Interviewer: A glutamate sits beside a patch of hydrophobic side chains on the sheet of our target, small ribosomal subunit protein bS6 from Fusobacteriia. The binder is a nanobody, and numbering is sequential along each chain.

Target: MTNYEIMFILSTQLTEEEKKANVEKVESILTQAGATEVKTEIMGDRKLAYPIKKKENGYYVLTKFSMDGTQLTEVEKKLNISEYLMKYMIVKL

Starting nanobody: QLQLVESGGGLVQAGGSMRLSCAASRNVDSLYIGWHRQAPGKQRELVAKIIGSDIYYADSVKGRFTISRDNTKNTVYLQMNSLKVEDTAVYYCAAIDFPSFKEYWGQGTQVTVSS

This is the structural model for those sequences.
């Protein structure tokens, strides 16, 4: 078990309910891969340094978790097909 | 482009203190930024990181090291107290910029803790 965090960006044009649902989808992808101690901090709307898909703002979320590192590839596969994620990164702590 | 320049390293006796500085070429308040170290023969490891109000420390340095940020000087600090010989390493400042998620690294500064 190794400690990780994921920073991910959602569209600011999503409703609050849609933002919550997509945060929960990311958390579910993690827990289905065996992640524990999942803890999410909303960092909120932030200006992008450059446009992504012609959008200038993003909704930033930081989620910490513990997981077996052998599961990272499967987690990344599921995240890569998520239409609501503008971008993400996973950092090993 | 983001440039990071470390300073403050050197030789210190065990039990001593030292402060490292990482000067950034732009504002640091929105950066995912921190310190890594690489001891001889070991893999590079994350020591401390700050993003917004979120701070992380590796277990090996908790209670001894403090990361802080001065946005007016575009600088991130690592205050290292109660230094041990095991803390001897090259210390690197590293940042991740959003939304590019590109990693930027400084050139490193040597910290040597003598017994």
């Amino acid at each position: 078990m190794t400690n990780y965090e994921i920073m991910f960006i959602l569209s600011t044009q999503l409703t609050e309910e849609e933002k919550k649902a997509n945060v929960e989808k990311v958390e579910s992808i993690l827990t289905q891969a065996g992640a524990t101690e999942v803890k999410t901090e909303i960092m909120g709307d932030r200006k992008l340094a450059y446009p992504i898909k012609k959008k200038e703002n993003g909704y930033y979320v930081l989620t910490k978790f513990s997981m077996d590192g052998t599961q990272l590839t499967e987690v990344e596969k599921k995240l890569n097909i998520s239409e609501y994620l503008m971008k993400y990164m996973i950092v090993k702590l | 482009q983001l440039q990071l320049v470390e300073s403050g390293g050197g030789l210190v006796q065990a039990g001593g203190s030292m402060r490292l500085s990482c000067a950034a070429s732009r504002n640091v308040d929105s950066l995912y930024i921190g310190w890594h170290r690489q001891a001889p023969g070991k893999q590079r490891e994350l020591v401390a990181k700050i993003i917004g109000s979120d701070i992380y420390y590796a277990d090996s340095v908790k209670g001894r090291f403090t990361i802080s940020r001065d946005n007016t000087k575009n600088t991130v600090y690592l205050q290292m107290n109660s230094l041990k010989v095991e803390d001897t390493a090259v210390y690197y400042c590293a940042a991740i910029d959003f939304p590019s998620f590109k990693e930027y690294w400084g050139q490193g500064t040597q910290v040597t803790v003598s017994s």

What meets that glutamate?

Designer: Target Glu5 forms a hydrogen bond with binder Tyr32 and a salt bridge with binder Lys49. Every structure and outcome here is predicted, and none is measured.

Interviewer: Take Pro99Ser in CDR3. The proline rests against target Leu48 and Tyr50, with a backbone hydrogen bond to Lys87.

Designer: It is computed to be unfavorable. Serine touches target Tyr50 and Ile52 but gives up Leu48 and the Lys87 bond, and binder Phe101 leaves target Ile9. The loop probably sits less well. The parent sequence, meaning the best so far, stays unchanged.

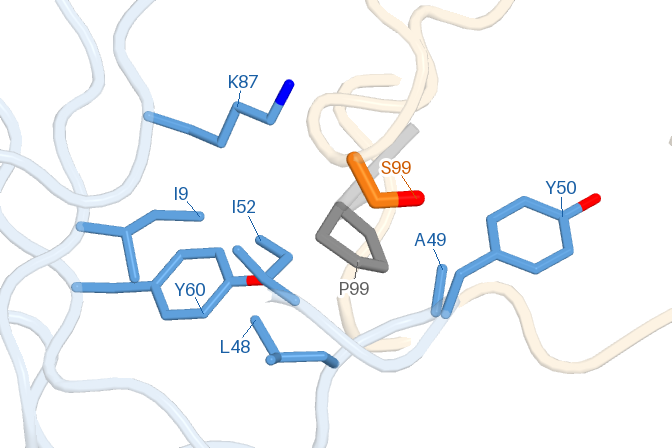
Pro99Ser is shown with the old side chain gray, the new one orange, and target residues including Leu48, Tyr50 and Lys87 blue. Only one of the repeated predictions is pictured each time, with dashes for its possible hydrogen bonds; only those that persist from model to model count as bonds in the text.

Interviewer: What about Phe98Leu next door, where the ring contacts target Met7, Tyr60 and Met89?

Designer: The modelled interaction gets stronger, and Leu98 enters the parent sequence. It lies against target Leu48 and Tyr60. A smaller side chain that is still hydrophobic may fit this space more comfortably.

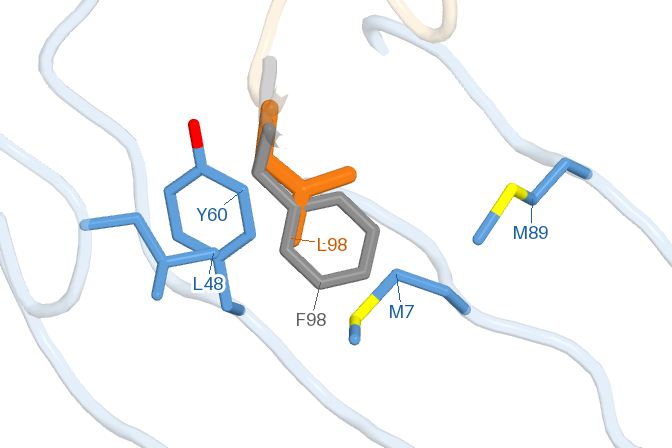
Phe98Leu is shown with target Met7, Leu48, Tyr60 and Met89.

Interviewer: And Phe101Leu? That CDR3 ring lies among target Met7, Ile9, Lys87, Tyr88 and Met89.

Designer: This variant is far inferior by the score. Of those partners, leucine keeps only Lys87 and Tyr88. Spanning this patch seems to take the broad ring.

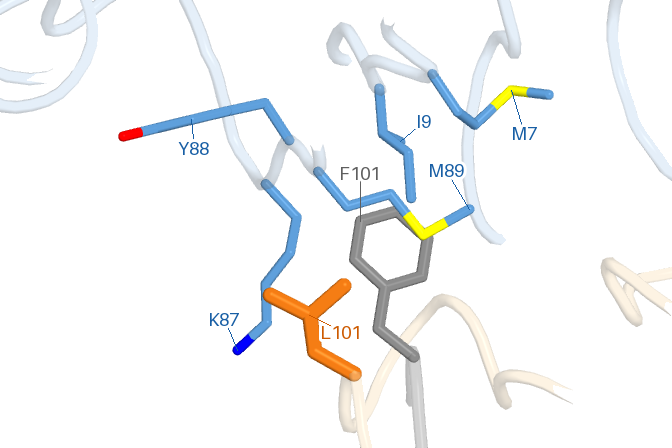
Phe101Leu appears among target Met7, Ile9, Lys87, Tyr88 and Met89.

Interviewer: How does Ser53Thr + Leu98Phe fare? Ser53 in CDR2 grazes target Glu41, while Leu98 meets target Leu48 and Tyr60.

Designer: The modelled interaction gets weaker. Threonine also just brushes Glu41, and phenylalanine resumes its earlier contacts. Since leucine has already beaten it in a single swap, the ring is the likelier cause.

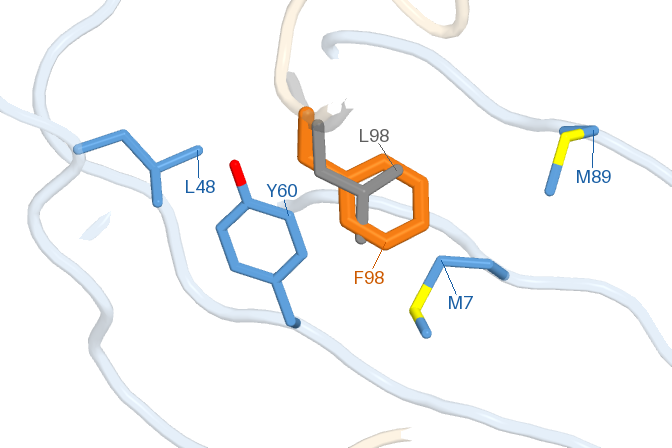
Leu98Phe is drawn with target Met7, Leu48, Tyr60 and Met89.

Interviewer: Consider Tyr32His in CDR1. Besides bonding to target Glu5, the tyrosine leans on it and on Met89 and Val91.

Designer: That is computed to be highly unfavorable. The prediction gives no reliable placement, so there are no new contacts to read. Histidine may be too short and polar to reach the glutamate while covering its hydrophobic neighbors.

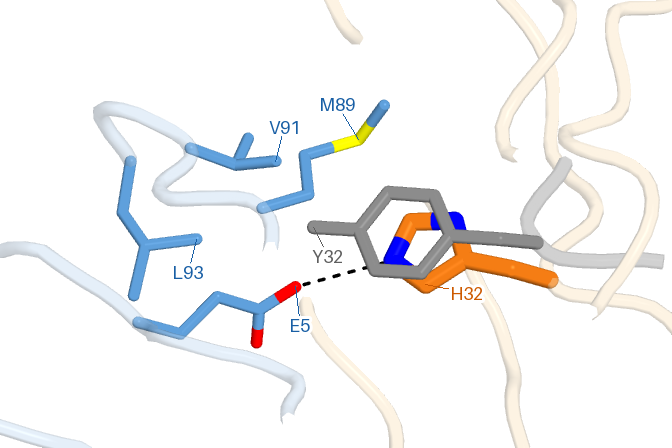
Tyr32His is shown near target Glu5, Met89 and Val91.

Interviewer: What of Arg26Lys + Leu98Ala? Arg26 in CDR1 touches target Tyr50, and Leu98 still meets target Leu48 and Tyr60.

Designer: By the score, the pair is far inferior. Lysine keeps Tyr50, but alanine retains only Tyr60, and binder Phe101 loses target Met7. Gains elsewhere, including a salt bridge from binder Asp29 to target Arg46, do not compensate. Alanine may underfill the space, though neither swap is isolated.

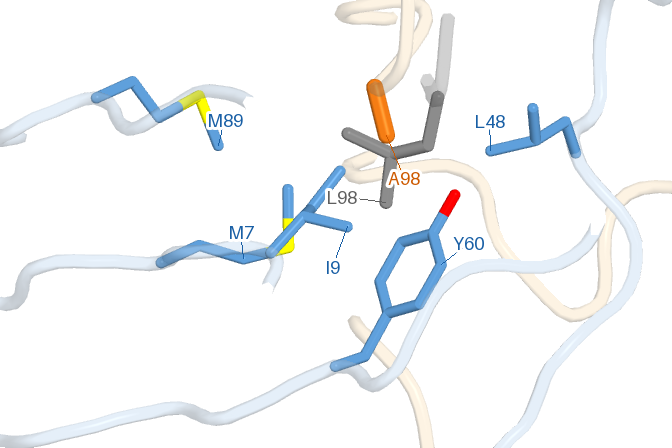
Leu98Ala appears with target Met7, Leu48 and Tyr60.

Interviewer: In CDR2, take Ile51Leu + Asp54Ser. Ile51 touches target Met43. Asp54 contacts target Leu62 and forms a salt bridge with Lys64, close to the like charges of Glu5 and Glu41.

Designer: The modelled interaction gets much weaker. Leucine keeps Met43, serine makes a hydrogen bond to Lys64, and binder Tyr32 slips off target Met89 and Val91. Losing the salt bridge plausibly outweighs any relief from repulsion, but either swap could contribute.

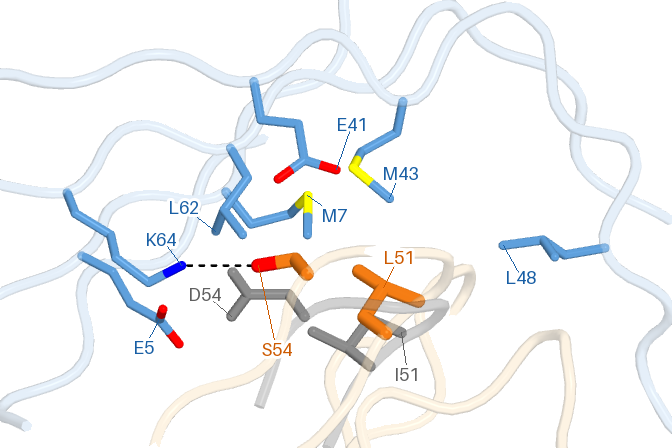
Ile51Leu + Asp54Ser is shown with target Glu5, Glu41, Met43, Leu62 and Lys64.

Interviewer: And Ile51Asn alone, at that contact with target Met43?

Designer: It is computed to be strongly unfavorable, with no dependable binding arrangement. A polar amide probably suits these hydrophobic surroundings poorly.

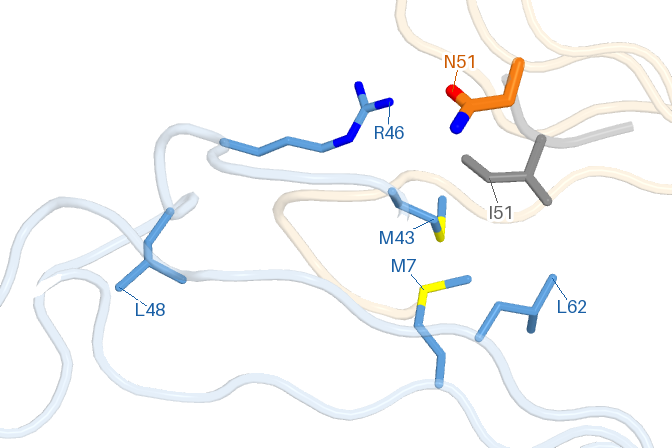
Ile51Asn is drawn near target Met7, Met43 and Leu62.

Interviewer: What does Asp54Tyr do, replacing the aspartate beside target Leu62 and Lys64?

Designer: The result is far inferior by the score. Tyrosine lies against target Glu41 and Leu62, but the salt bridge is gone, and binder Tyr32 again loses target Met89 and Val91. Added bulk apparently cannot replace the charge pair.

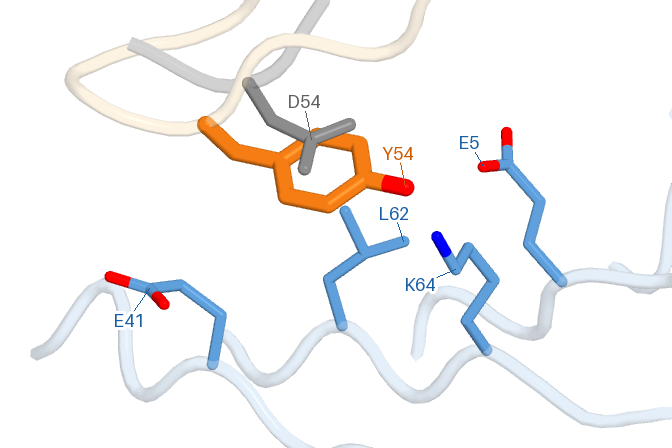
Asp54Tyr appears with target Glu5, Glu41, Leu62 and Lys64.

Interviewer: Then Asp54Glu, a longer acid in place of the one paired with target Lys64?

Designer: The modelled interaction gets much weaker, and the binder's placement becomes uncertain. Charge alone seems insufficient. Aspartate's short reach may let it meet Lys64 without crowding the target's glutamates.

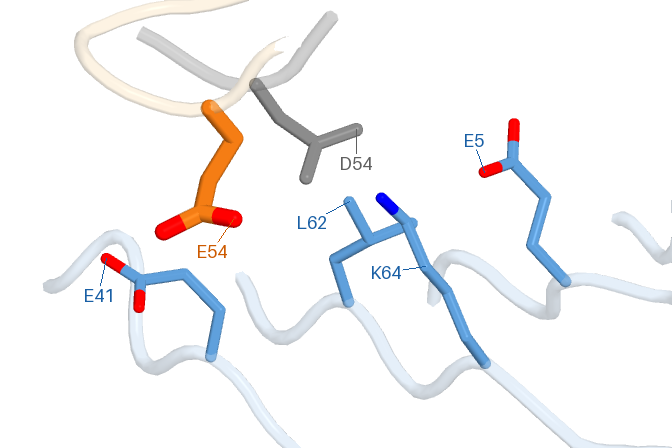
Asp54Glu is shown beside target Glu5, Glu41, Leu62 and Lys64.

Interviewer: How about Ile33Val + Ile51Val? Ile33 in CDR1 has no consistent target contact, and Ile51 touches target Met43.

Designer: Together they are computed to be favorable, and both join the parent sequence. Val33 stays out of contact, while Val51 now meets target Met7, as does binder Leu98. A compact hydrophobic residue at 51 may help the loops settle, but an indirect effect from 33 is also possible.

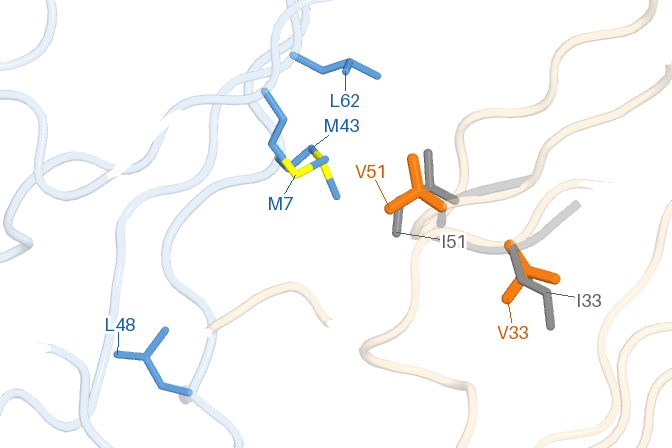
Ile33Val + Ile51Val is drawn with target Met7, Met43, Leu48 and Leu62.

Interviewer: Tyr32Phe keeps the ring that meets target Met89 and Val91, without the hydroxyl at Glu5. What happens?

Designer: It is far inferior by the score, and no trustworthy pose emerges. Taken with the histidine result, this suggests the site needs both the ring and a hydrogen bond donor at tyrosine's reach.

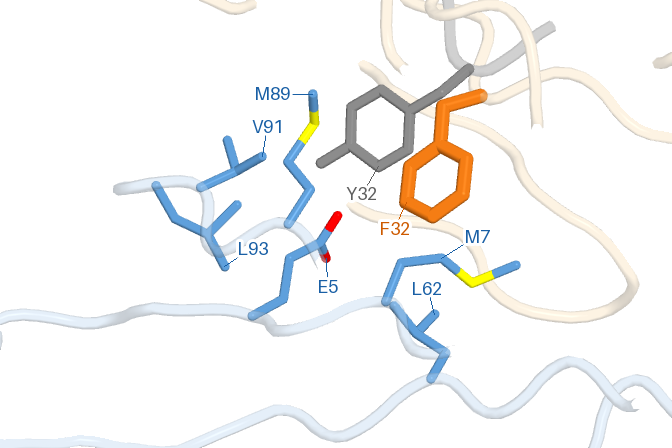
Tyr32Phe appears near target Glu5, Met89 and Val91.

Interviewer: And Pro99Gly, where the proline sits against target Leu48 and Tyr50?

Designer: This one is superior by the score, so the parent sequence takes Gly99. Glycine only skims target Leu48, Ile52, Tyr60 and Lys87. Binder Asp97 loses its contacts with target Tyr50, but binder Leu98 gains a backbone hydrogen bond to target Tyr60. Glycine may permit a backbone shape that neither proline nor serine adopts easily.

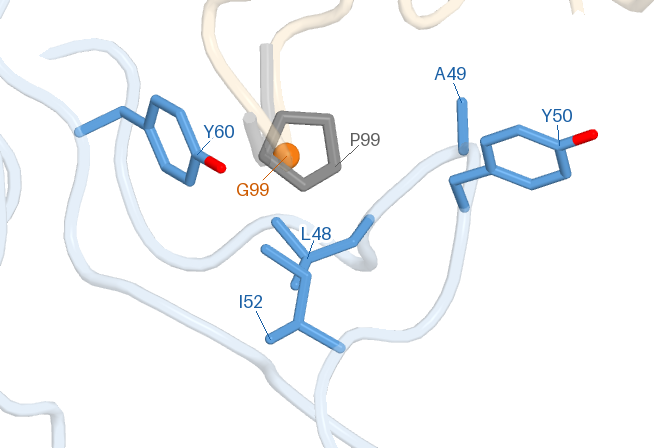
Pro99Gly is shown with target Leu48, Tyr50, Ile52 and Tyr60.

Interviewer: What about Tyr56Gly, at the CDR2 ring that covers target Leu93?

Designer: The modelled interaction gets weaker. Glycine makes no lasting contact, although hydrogen bonds appear from binder Ile55 to target Lys64 and from binder Asp59 to target Asn3. Binder Asp29 also loses its backbone bond to target Arg46. Covering Leu93 is probably worth more than the new polar contacts.

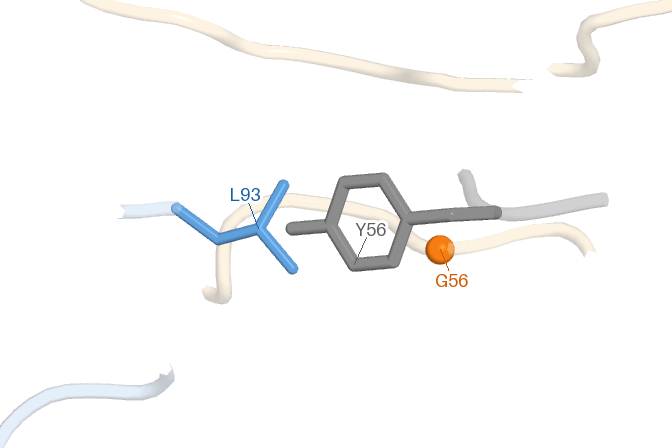
Tyr56Gly is drawn beside target Leu93.

Interviewer: With glycine now next door, how does Leu98Phe fare? The leucine contacts target Met7 and Tyr60, with that backbone bond to Tyr60.

Designer: It is computed to be very unfavorable. The ring reaches target Met7, Ile9, Tyr60 and Met89, but the backbone bond disappears, and binder Phe101 loses Met7 and Ile9. The two rings appear to compete for one patch, so one residue's gain can cost the whole interface.

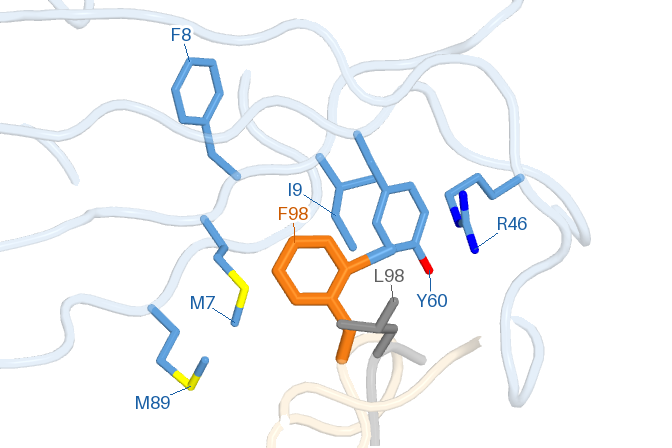
Leu98Phe appears among target Met7, Ile9, Tyr60 and Met89.

Interviewer: Take Ser53Gly + Phe101Met. Ser53 now forms a hydrogen bond with target Glu41, and Phe101 spans target Met7, Ile9, Lys87, Tyr88 and Met89.

Designer: The modelled interaction gets far weaker. Glycine loses the Glu41 bond, and methionine keeps the ring's partners except Tyr88. A flexible chain may replace a flat ring poorly, though the two effects cannot be separated here.

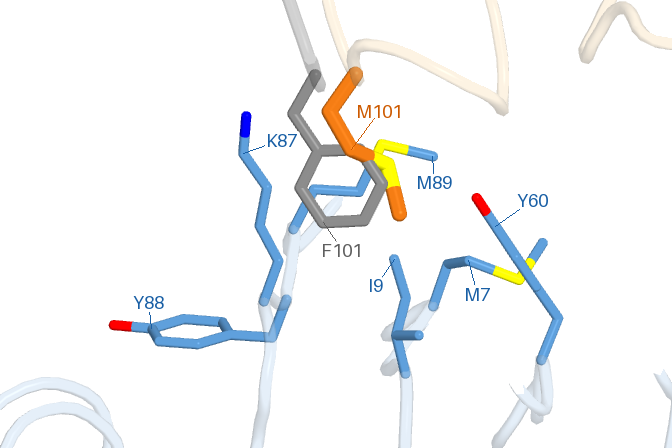
Phe101Met is shown with target Met7, Ile9, Lys87, Tyr88 and Met89.

Interviewer: And Ser53Lys, putting a positive charge where serine bonds to target Glu41?

Designer: The score is about level, and the parent sequence stays. Lysine makes only glancing contact with Glu41 and forms no salt bridge. Serine's hydrogen bond therefore seems to matter little.

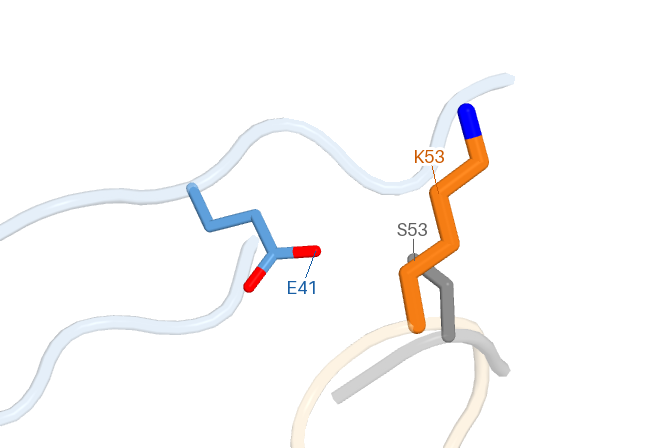
Ser53Lys is drawn beside target Glu41.

Interviewer: Which design comes out best overall?

Designer: The one carrying Ile33Val + Ile51Val + Phe98Leu + Pro99Gly. It is far superior to the start by the score, and its interface is predicted with confidence.

Final nanobody: QLQLVESGGGLVQAGGSMRLSCAASRNVDSLYVGWHRQAPGKQRELVAKIVGSDIYYADSVKGRFTISRDNTKNTVYLQMNSLKVEDTAVYYCAAIDLGSFKEYWGQGTQVTVSS

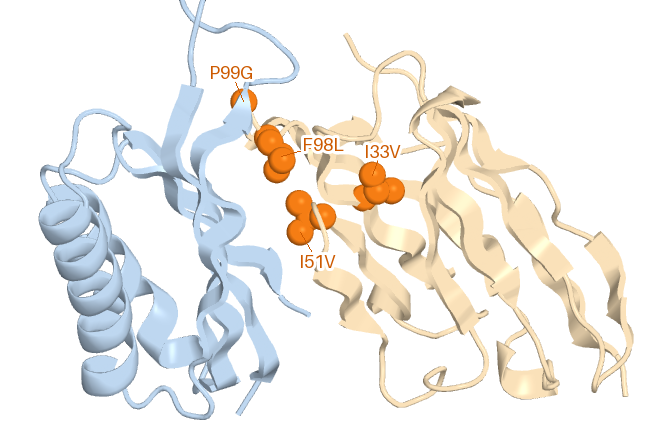
The whole final complex is shown with the target pale blue, the binder pale orange, and side chains that differ from the start as orange spheres.

Interviewer: So what does this target want from a binder?

Designer: The predictions favor tyrosine at binder position 32, bonding to target Glu5 while covering Met89 and Val91. They favor aspartate at 54, paired with target Lys64, and phenylalanine at 101, spread across target Met7, Ile9, Lys87, Tyr88 and Met89. Even conservative swaps at these positions are computed to be very costly.

Around them, the predictions prefer moderate hydrophobic side chains near target Met7: leucine at 98, and valine at 51, seen only together with valine at 33. Glycine suits 99, tyrosine at 56 usefully covers target Leu93, and 53 accepts lysine as well as serine. They argue against a second ring at 98, asparagine at 51, serine at 99 and stripping the side chain from 56, and probably against shrinking 98 to alanine.